Designing a minibinder for Candida meiosis protein 5

The target is meiosis protein 5 from Candida: MPVIHSTQKKHLSGKNGRKYKPLVAKNKSTSDHELKLDKQIRHWEIQRDTLSKAIRYKKERARVEQLIEKYTTVAQMASNYLYNEYCIKFAKIGGYKQWQLKQWECKQQQLSGFDDEMQTAYLNYFESEEFAELSELEKREIKLDYESKFEAVEDEPEPPEFTDEFTMGDLYKILNLDYDLVYGA

The starting binder is: DDDDDDDDDEEEEEEERRSLLLKILRQLAKLIVKFFKLFFGDPDSDVIKAFERELEDDAEEIAPPPSSR

Folding the sequences together gives this model.
């Protein structure tokens, strides 16, 4: 609740209303002067409140910026530790290039296994009663779909050319972290 | 008060900057929590809980009063 305050309000609260001369005389010039002063006070109060709000926002922003710097530093220190641990890990298995080749090979085997499962599902479906009850047109369409997916000549994929240079950026890619968030400028 | 138009624009601009900085801070905190999970292997470790408590304390320090939003 905003406090509407003025020296006039204390005066109007009857603190010193026992002055006998003021009871008889009303001074319009004094009342006009008090109105002008009250407007100036209200104007300065608004400016003070605006300045106070701006100072509070800048202080809060500065504090958030301090926290961002703090957490960025912590993240960089943690990254340096993990980078060294991964360098040791890679050295034990023959290097970063060797690790990348192994990951690629595992992914290729996994993808081949998924293709084999899908192909087996189609072959089992072809022997089902539901398939046998389909019209010859429907059977042909399903078989053509199978042939388009599995009987095309498949080129054996070649691995990408990997390097043995392991960078902080590479670490962030492996960990699925935002490098620019921590090291951006 | 038309004289407050510049003050309203400055206040809105400062609020937008504060909101952006808070978003960055939250993303950094999530990243740090992920690092701690990698270090300790336990998502419920006391270290992760202590950091999350520190983050909530920091967030309360800079949060606007509840009556404003």
């Amino acid at each position: 609740m905003p406090v509407i305050h003025s020296t006039q309000k204390k005066h109007l609260s009857g603190k010193n209303g026992r002055k006998y001369k003021p009871l008889v005389a009303k001074n319009k010039s004094t009342s006009d002067h008090e109105l002008k002063l009250d407007k100036q006070i209200r104007h300065w109060e608004i400016q003070r409140d605006t300045l106070s709000k701006a100072i509070r926002y800048k202080k809060e922003r500065a504090r958030v910026e301090q926290l961002i710097e703090k957490y960025t530093t912590v993240a960089q220190m943690a990254s340096n530790y993990l980078y060294n641990e991964y360098c040791i890990k890679f050295a034990k298995i023959g290097g970063y290039k060797q690790w990348q080749l192994k990951q690629w090979e595992c992914k290729q085997q996994q993808l081949s296994g998924f293709d084999d499962e899908m192909q087996t599902a189609y072959l089992n479906y072809f022997e089902s009663e539901e398939f046998a009850e389909l019209s010859e047109l429907e059977k042909r369409e399903i078989k053509l779909d199978y042939e388009s997916k599995f009987e095309a000549v498949e080129d054996e994929p070649e691995p990408p050319e990997f390097t043995d240079e392991f960078t902080m950026g590479d670490l962030y890619k492996i960990l699925n972290l935002d490098y620019d968030l921590v090291y951006g400028a | 008060d038309d004289d407050d138009d510049d003050d309203d624009d400055e206040e809105e601009e400062e609020e937008e900057r504060r909101s952006l900085l808070l978003k960055i801070l939250r993303q950094l905190a999530k990243l740090i929590v992920k690092f701690f999970k990698l270090f300790f292997g336990d998502p419920d470790s006391d270290v992760i809980k202590a950091f999350e408590r520190e983050l909530e304390d920091d967030a309360e320090e800079i949060a606007p009063p509840p009556s404003s939003r």

All structures and effects on binding described here are computed predictions, and none has been measured.

1. Problem: The starting binder has no reliably predicted placement on the target. What happens with D1E at its tip, L31Y and I32M in helix 1, and E61V in helix 2?

Solution: The edits are predicted to be neutral, and the start remains the working design. The placement stays uncertain, so no contacts can be assigned.

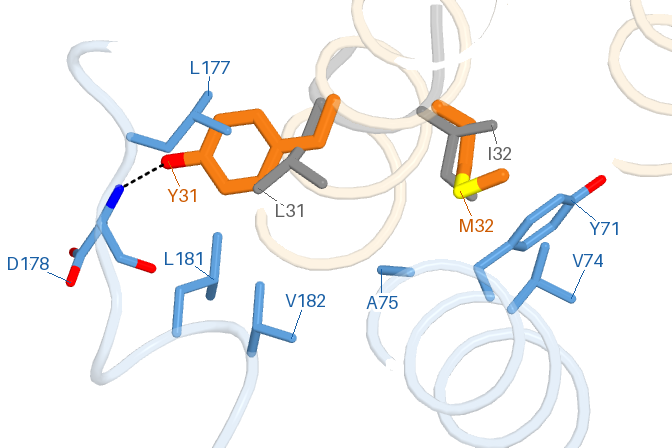
Binder edits L31Y and I32M (old side chains gray, new ones orange) near target Y71, V74, A75 and L177 (blue). Only one of the repeated predictions is pictured each time, with dashes for its possible hydrogen bonds; a bond that most other predictions lack is treated as absent in the text.

2. Problem: How does a mutant with D1E, E10R, E11D and, in helix 2, F51A compare? None of these positions has a known partner.

Solution: It ranks about level and is not kept. Altering the acidic end while removing an aromatic ring leaves the placement unresolved.

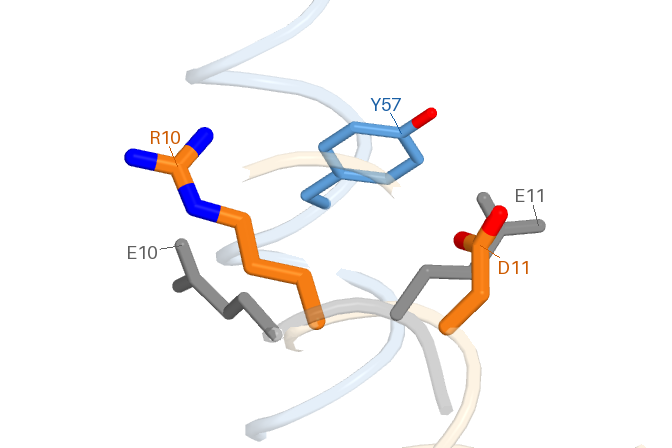
Binder edits E10R and E11D, superimposed near target Y57.

3. Problem: What follows from D4E, L25Y and L28K in helix 1, with D58A in helix 2, all without established contacts?

Solution: This mutant ranks lower. Replacing two leucines may weaken a hydrophobic face, but without a dependable model of the complex that is conjecture.

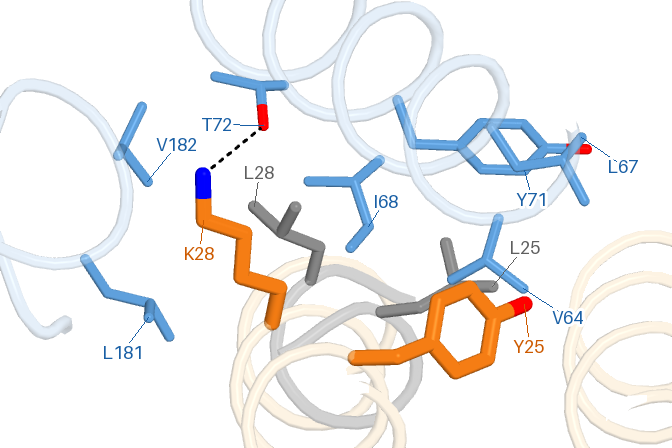
Binder edits L25Y and L28K near target L67, I68 and Y71.

4. Problem: E15L, L22E, I24A and F35Y all alter helix 1, whose partners are unknown. How do they fare?

Solution: Together they are predicted to be damaging, and the start is retained. The binder still lacks a trustworthy placement, so contacts offer no explanation.

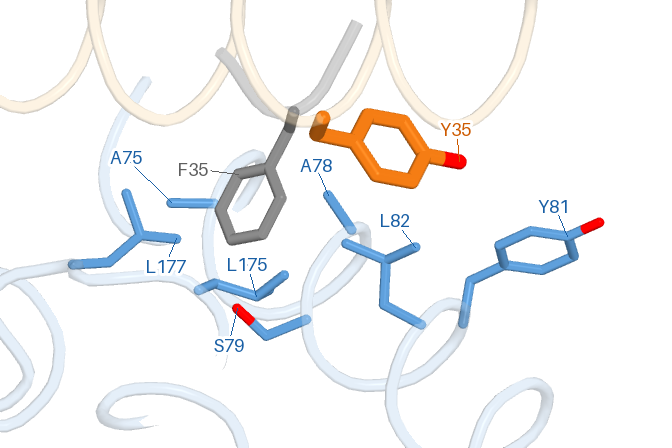
Binder edit F35Y near target A78, Y81 and L82.

5. Problem: F35 and L38 lie about a turn apart in helix 1, with no assigned contacts. What do F35I and L38E do?

Solution: The pair is predicted to be strongly advantageous, and this mutant becomes the working design. The binder now docks convincingly: I35 rests against target A78 and L177, while E38 touches target L82 and L175 and hydrogen-bonds to Y86. Isoleucine may fit where a ring is too bulky, and glutamate may suit the patch's polar rim. Neither edit is tested alone.

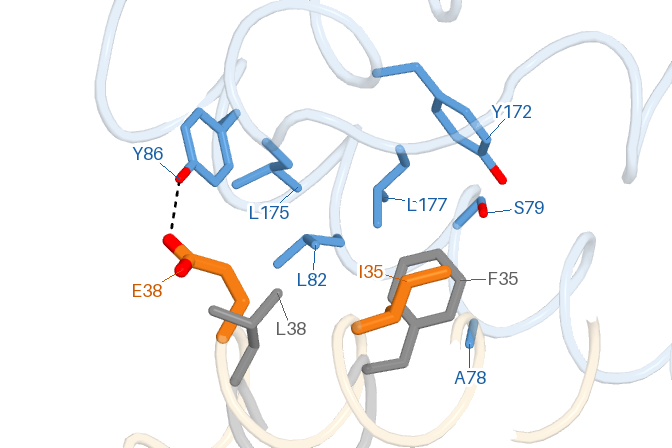
Binder edits F35I and L38E with target A78, L82, Y86, L175 and L177.

6. Problem: Binder E15 hydrogen-bonds to target Y57, and K23 has no stable partner. Binder K34 touches target L177 and hydrogen-bonds to the backbone of L175 and N176, while binder L55 lies against target Y71. What is the effect of E15V, K23R, K34A and L55I?

Solution: The mutant ranks far lower. The binder shifts, with R23 reaching target L181, A34 meeting target L82 and L175, and I55 staying on target Y71. V15 loses contact. Neither valine nor alanine has a side chain that can hydrogen-bond, which may account for the drop.

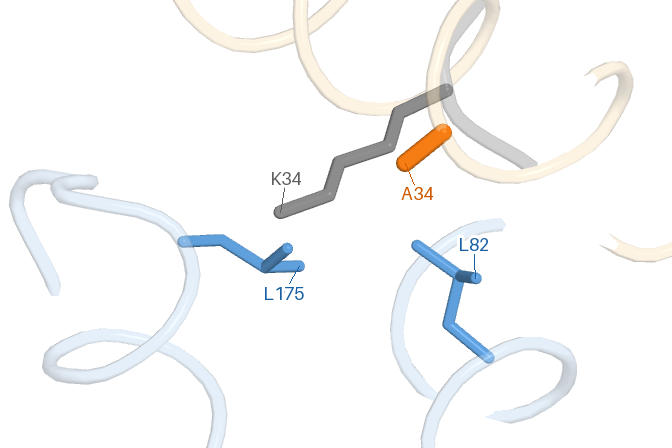
Binder edit K34A, superimposed beside target L82 and L175.

7. Problem: Binder E14 pairs with target R61, L21 touches target R61, E65 and I68, L28 meets target I68, Y71 and L181, and E38 bonds to target Y86. How does the design respond to E14M, L21F, L28F and E38S?

Solution: The combination is predicted to be damaging. In a shifted arrangement, M14 lies along target Y57, E60 and R61, F21 meets target L67, I68 and Y71, and F28 meets target Y71, V74 and A75. S38 only grazes target K89. The new packing apparently cannot offset the lost salt bridge and hydrogen bond, or the rings may displace the helix.

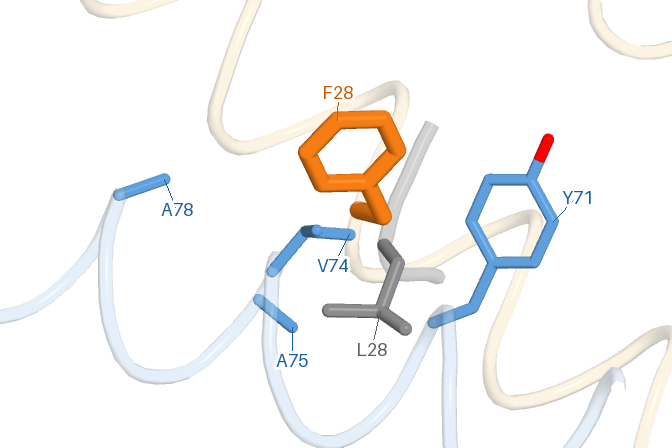
Binder edit L28F, superimposed beside target Y71, V74 and A75.

8. Problem: Binder I24, L25 and L28 together cover target L67, I68, Y71 and L181, while F39 touches target Y81, L82 and E85. What comes of I24Y, L25Y, L28Y and F39Y?

Solution: The design falls far down the ranking. Y28 gains hydrogen bonds to target T72 and the I68 backbone, and Y24 stays on target I68. However, Y25 retains only target L67, and Y39 moves to target A78 and Y81. Four tyrosines are probably too bulky or polar for this largely hydrophobic surface.

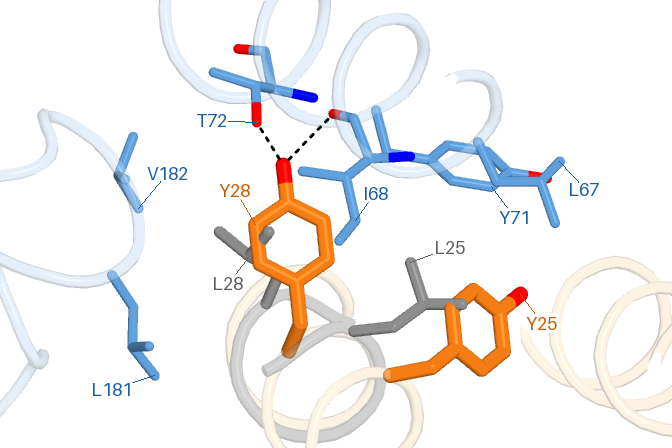
Binder edits L25Y and L28Y with target L67, I68, Y71 and T72.

9. Problem: Binder R17 sits against the like-charged target R61, and loop residue P65 has no lasting contact. What do R17L and P65I bring?

Solution: They are predicted to be severely damaging. L17 removes the repulsion and touches target R61, E65 and I68, but the binder moves and its L21 leaves target R61 and E65. I65 finds no partner. Losing the rigid proline might matter, though the contacts do not settle the cause.

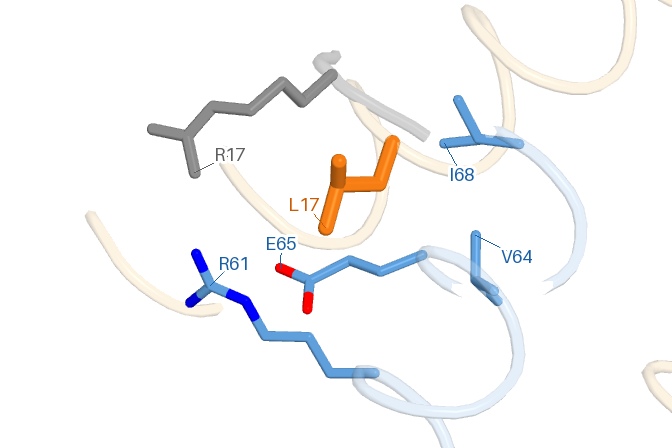
Binder edit R17L, superimposed beside target R61, V64, E65 and I68.

10. Problem: Binder Q27 touches target L181, I35 meets target A78 and L177, L55 meets target Y71, and E61 pairs with target R63. What happens with Q27F, I35Y, L55W and E61F?

Solution: This mutant ranks much lower and no longer docks reliably. Crowding by four new rings and the lost salt bridge are plausible causes. No design with phenylalanine or tyrosine at binder position 35 has docked convincingly, which suggests limited room there.

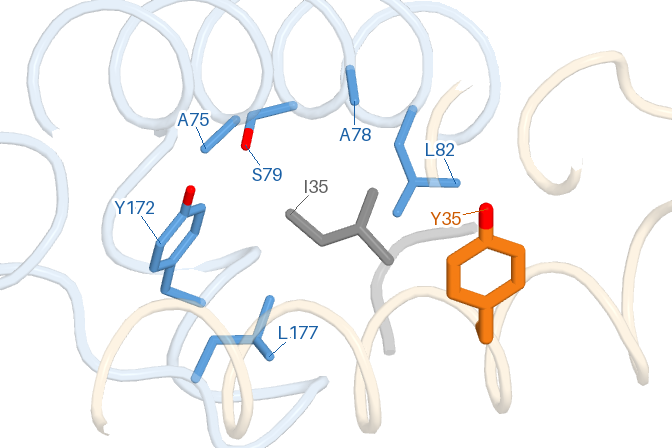
Binder edit I35Y, superimposed near target A75, A78, L82 and L177.

11. Problem: Binder F51 in helix 2 just brushes target Y71, and terminal R69 has no stable partner. How much do F51T and R69A matter?

Solution: A great deal, as the pair is predicted to be very damaging. Neither new residue holds a contact, and the binder slides, its L22 leaving target V64. The edited residues' sparse contacts explain little, although F51 may help support the binder's own fold.

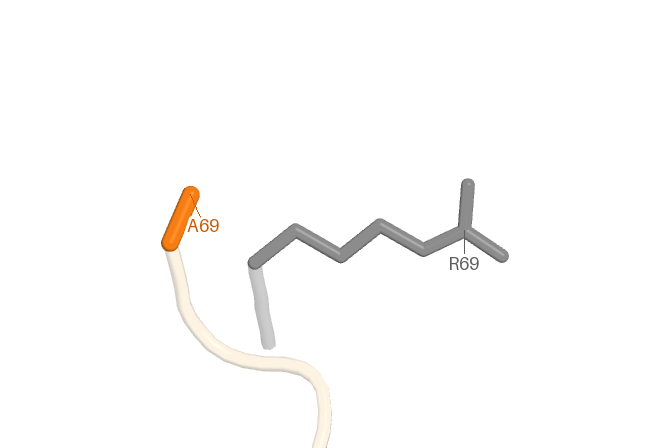
Binder edit R69A, with no target residue near enough to draw.

12. Problem: Binder E11 pairs with target K53 and hydrogen-bonds to Y57, while K23 is unengaged. Binder Q27 touches target L181, and L28 meets target I68, Y71 and L181. What is the result of E11R, K23R, Q27A and L28A?

Solution: The mutant ranks higher and becomes the working design, adding these edits to F35I and L38E. The binder repositions: R11 disengages, R23 forms a salt bridge with target D178 and lies against L181, A27 grazes target L177, L181 and V182, and A28 sits on target A75. Smaller side chains may let the helix settle closer, consistent with the lower ranks of mutants carrying lysine, phenylalanine or tyrosine at 28. No single edit can be credited, and K23R also appears in the poorly ranked mutant 6.

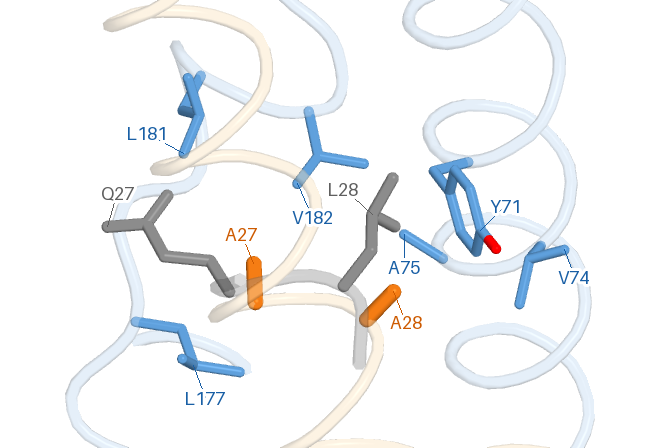
Binder edits Q27A and L28A, superimposed beside target Y71, A75, L177 and L181.

13. Problem: Binder R17 now touches target R61 and E65, and loop residue D44 has no regular partner. How do R17L and D44M perform?

Solution: They are predicted to be damaging. L17 keeps both neighbours and binder E13 gains a salt bridge to target R61, while M44 stays unengaged. These contacts do not explain the decline, but methionine may suit the loop less well than aspartate.

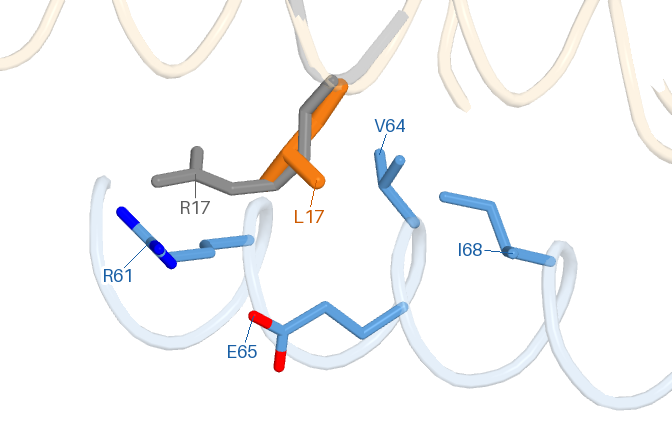
Binder edit R17L with target R61, V64, E65 and I68.

14. Problem: What if R17L, at the same site beside target R61 and E65, is combined with L55I, where the leucine skims target Y71?

Solution: The pair is predicted to be tolerated, with about the same rank, and the working design stands. L17 adds contacts with target V64 and I68, and I55 rests on target Y71. This hints that the loop edits contribute to the losses in mutants 9 and 13, although R17L is never tested alone.

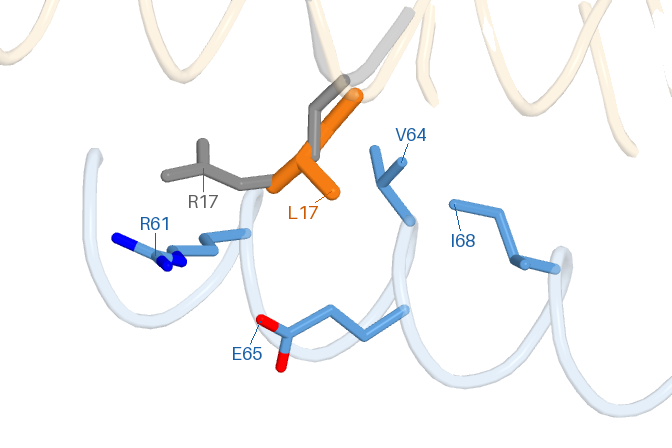
Binder edit R17L beside target R61, V64, E65 and I68.

15. Problem: Binder R17 borders target R61 and E65, and L31 nestles among target A75, L82 and L177. What do R17W and L31W do?

Solution: The mutant ranks far lower, and its placement becomes uncertain. Tryptophan is probably too large for the space around binder position 31, though the edit at 17 could also contribute.

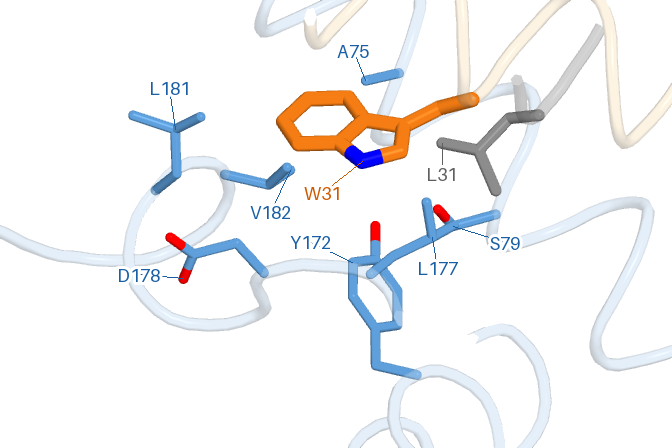
Binder edit L31W near target A75, Y172, L177 and V182.

16. Problem: Binder K34 touches target L82 and L175, F39 meets target L82 and E85, E54 pairs with target K70, and loop residue A63 is free. How do K34A, F39G, E54D and A63E compare?

Solution: The set is predicted to be damaging and is not kept. A34 retains its neighbours, D54 keeps the salt bridge and adds a backbone hydrogen bond with target Y71, and E63 remains free. G39 loses contact altogether. Glycine both removes the ring and tends to destabilize helices, making it a likely contributor.

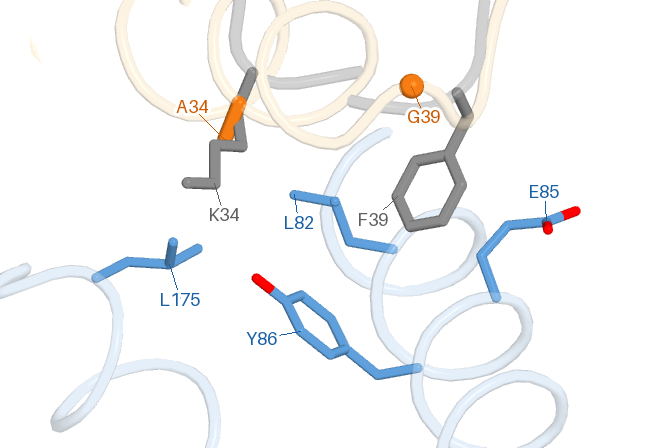
Binder edits K34A and F39G with target L82, E85 and L175.

The best design overall is mutant 12, which carries E11R, K23R, Q27A, L28A, F35I and L38E and ranks far above the start: DDDDDDDDDEREEEEERRSLLLRILRAAAKLIVKIFKEFFGDPDSDVIKAFERELEDDAEEIAPPPSSR

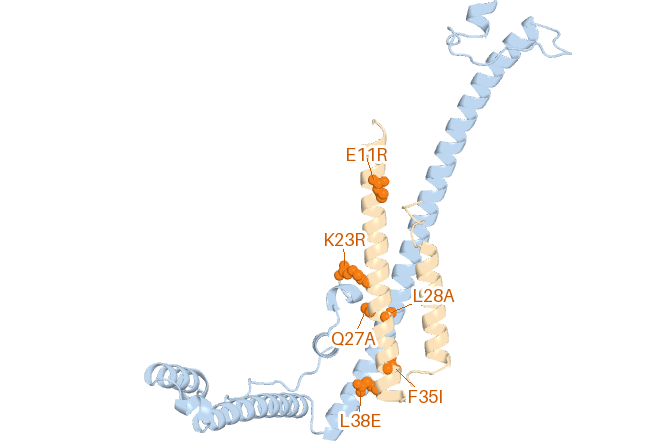
The final complex, with the target pale blue, the binder pale orange and side chains that differ from the start as orange spheres.

The predictions favor a hydrophobic binder face along the target helix from V64 to L82, extending to target L175, L177 and L181. Binder L20, L21, I24, L25, L31, I32 and I35 supply medium-sized aliphatic side chains, with small alanines at 27 and 28 and a ring at 39. From helix 2, binder F51 and I62 add packing against target Y71 and V74, and V64 and L67, respectively.

Around this core, the modelled interface uses complementary charges: binder R23 with target D178, binder E38 with target K89, and binder E54, D58 and E61 with target K70 and R63. Binder position 17 appears to accept arginine or leucine. Although these inferences come from grouped edits, the predictions argue against large rings at binder positions 28, 31 and 35, against stripping away F39 or F51, and against assuming that loop residues without target contacts are free to change.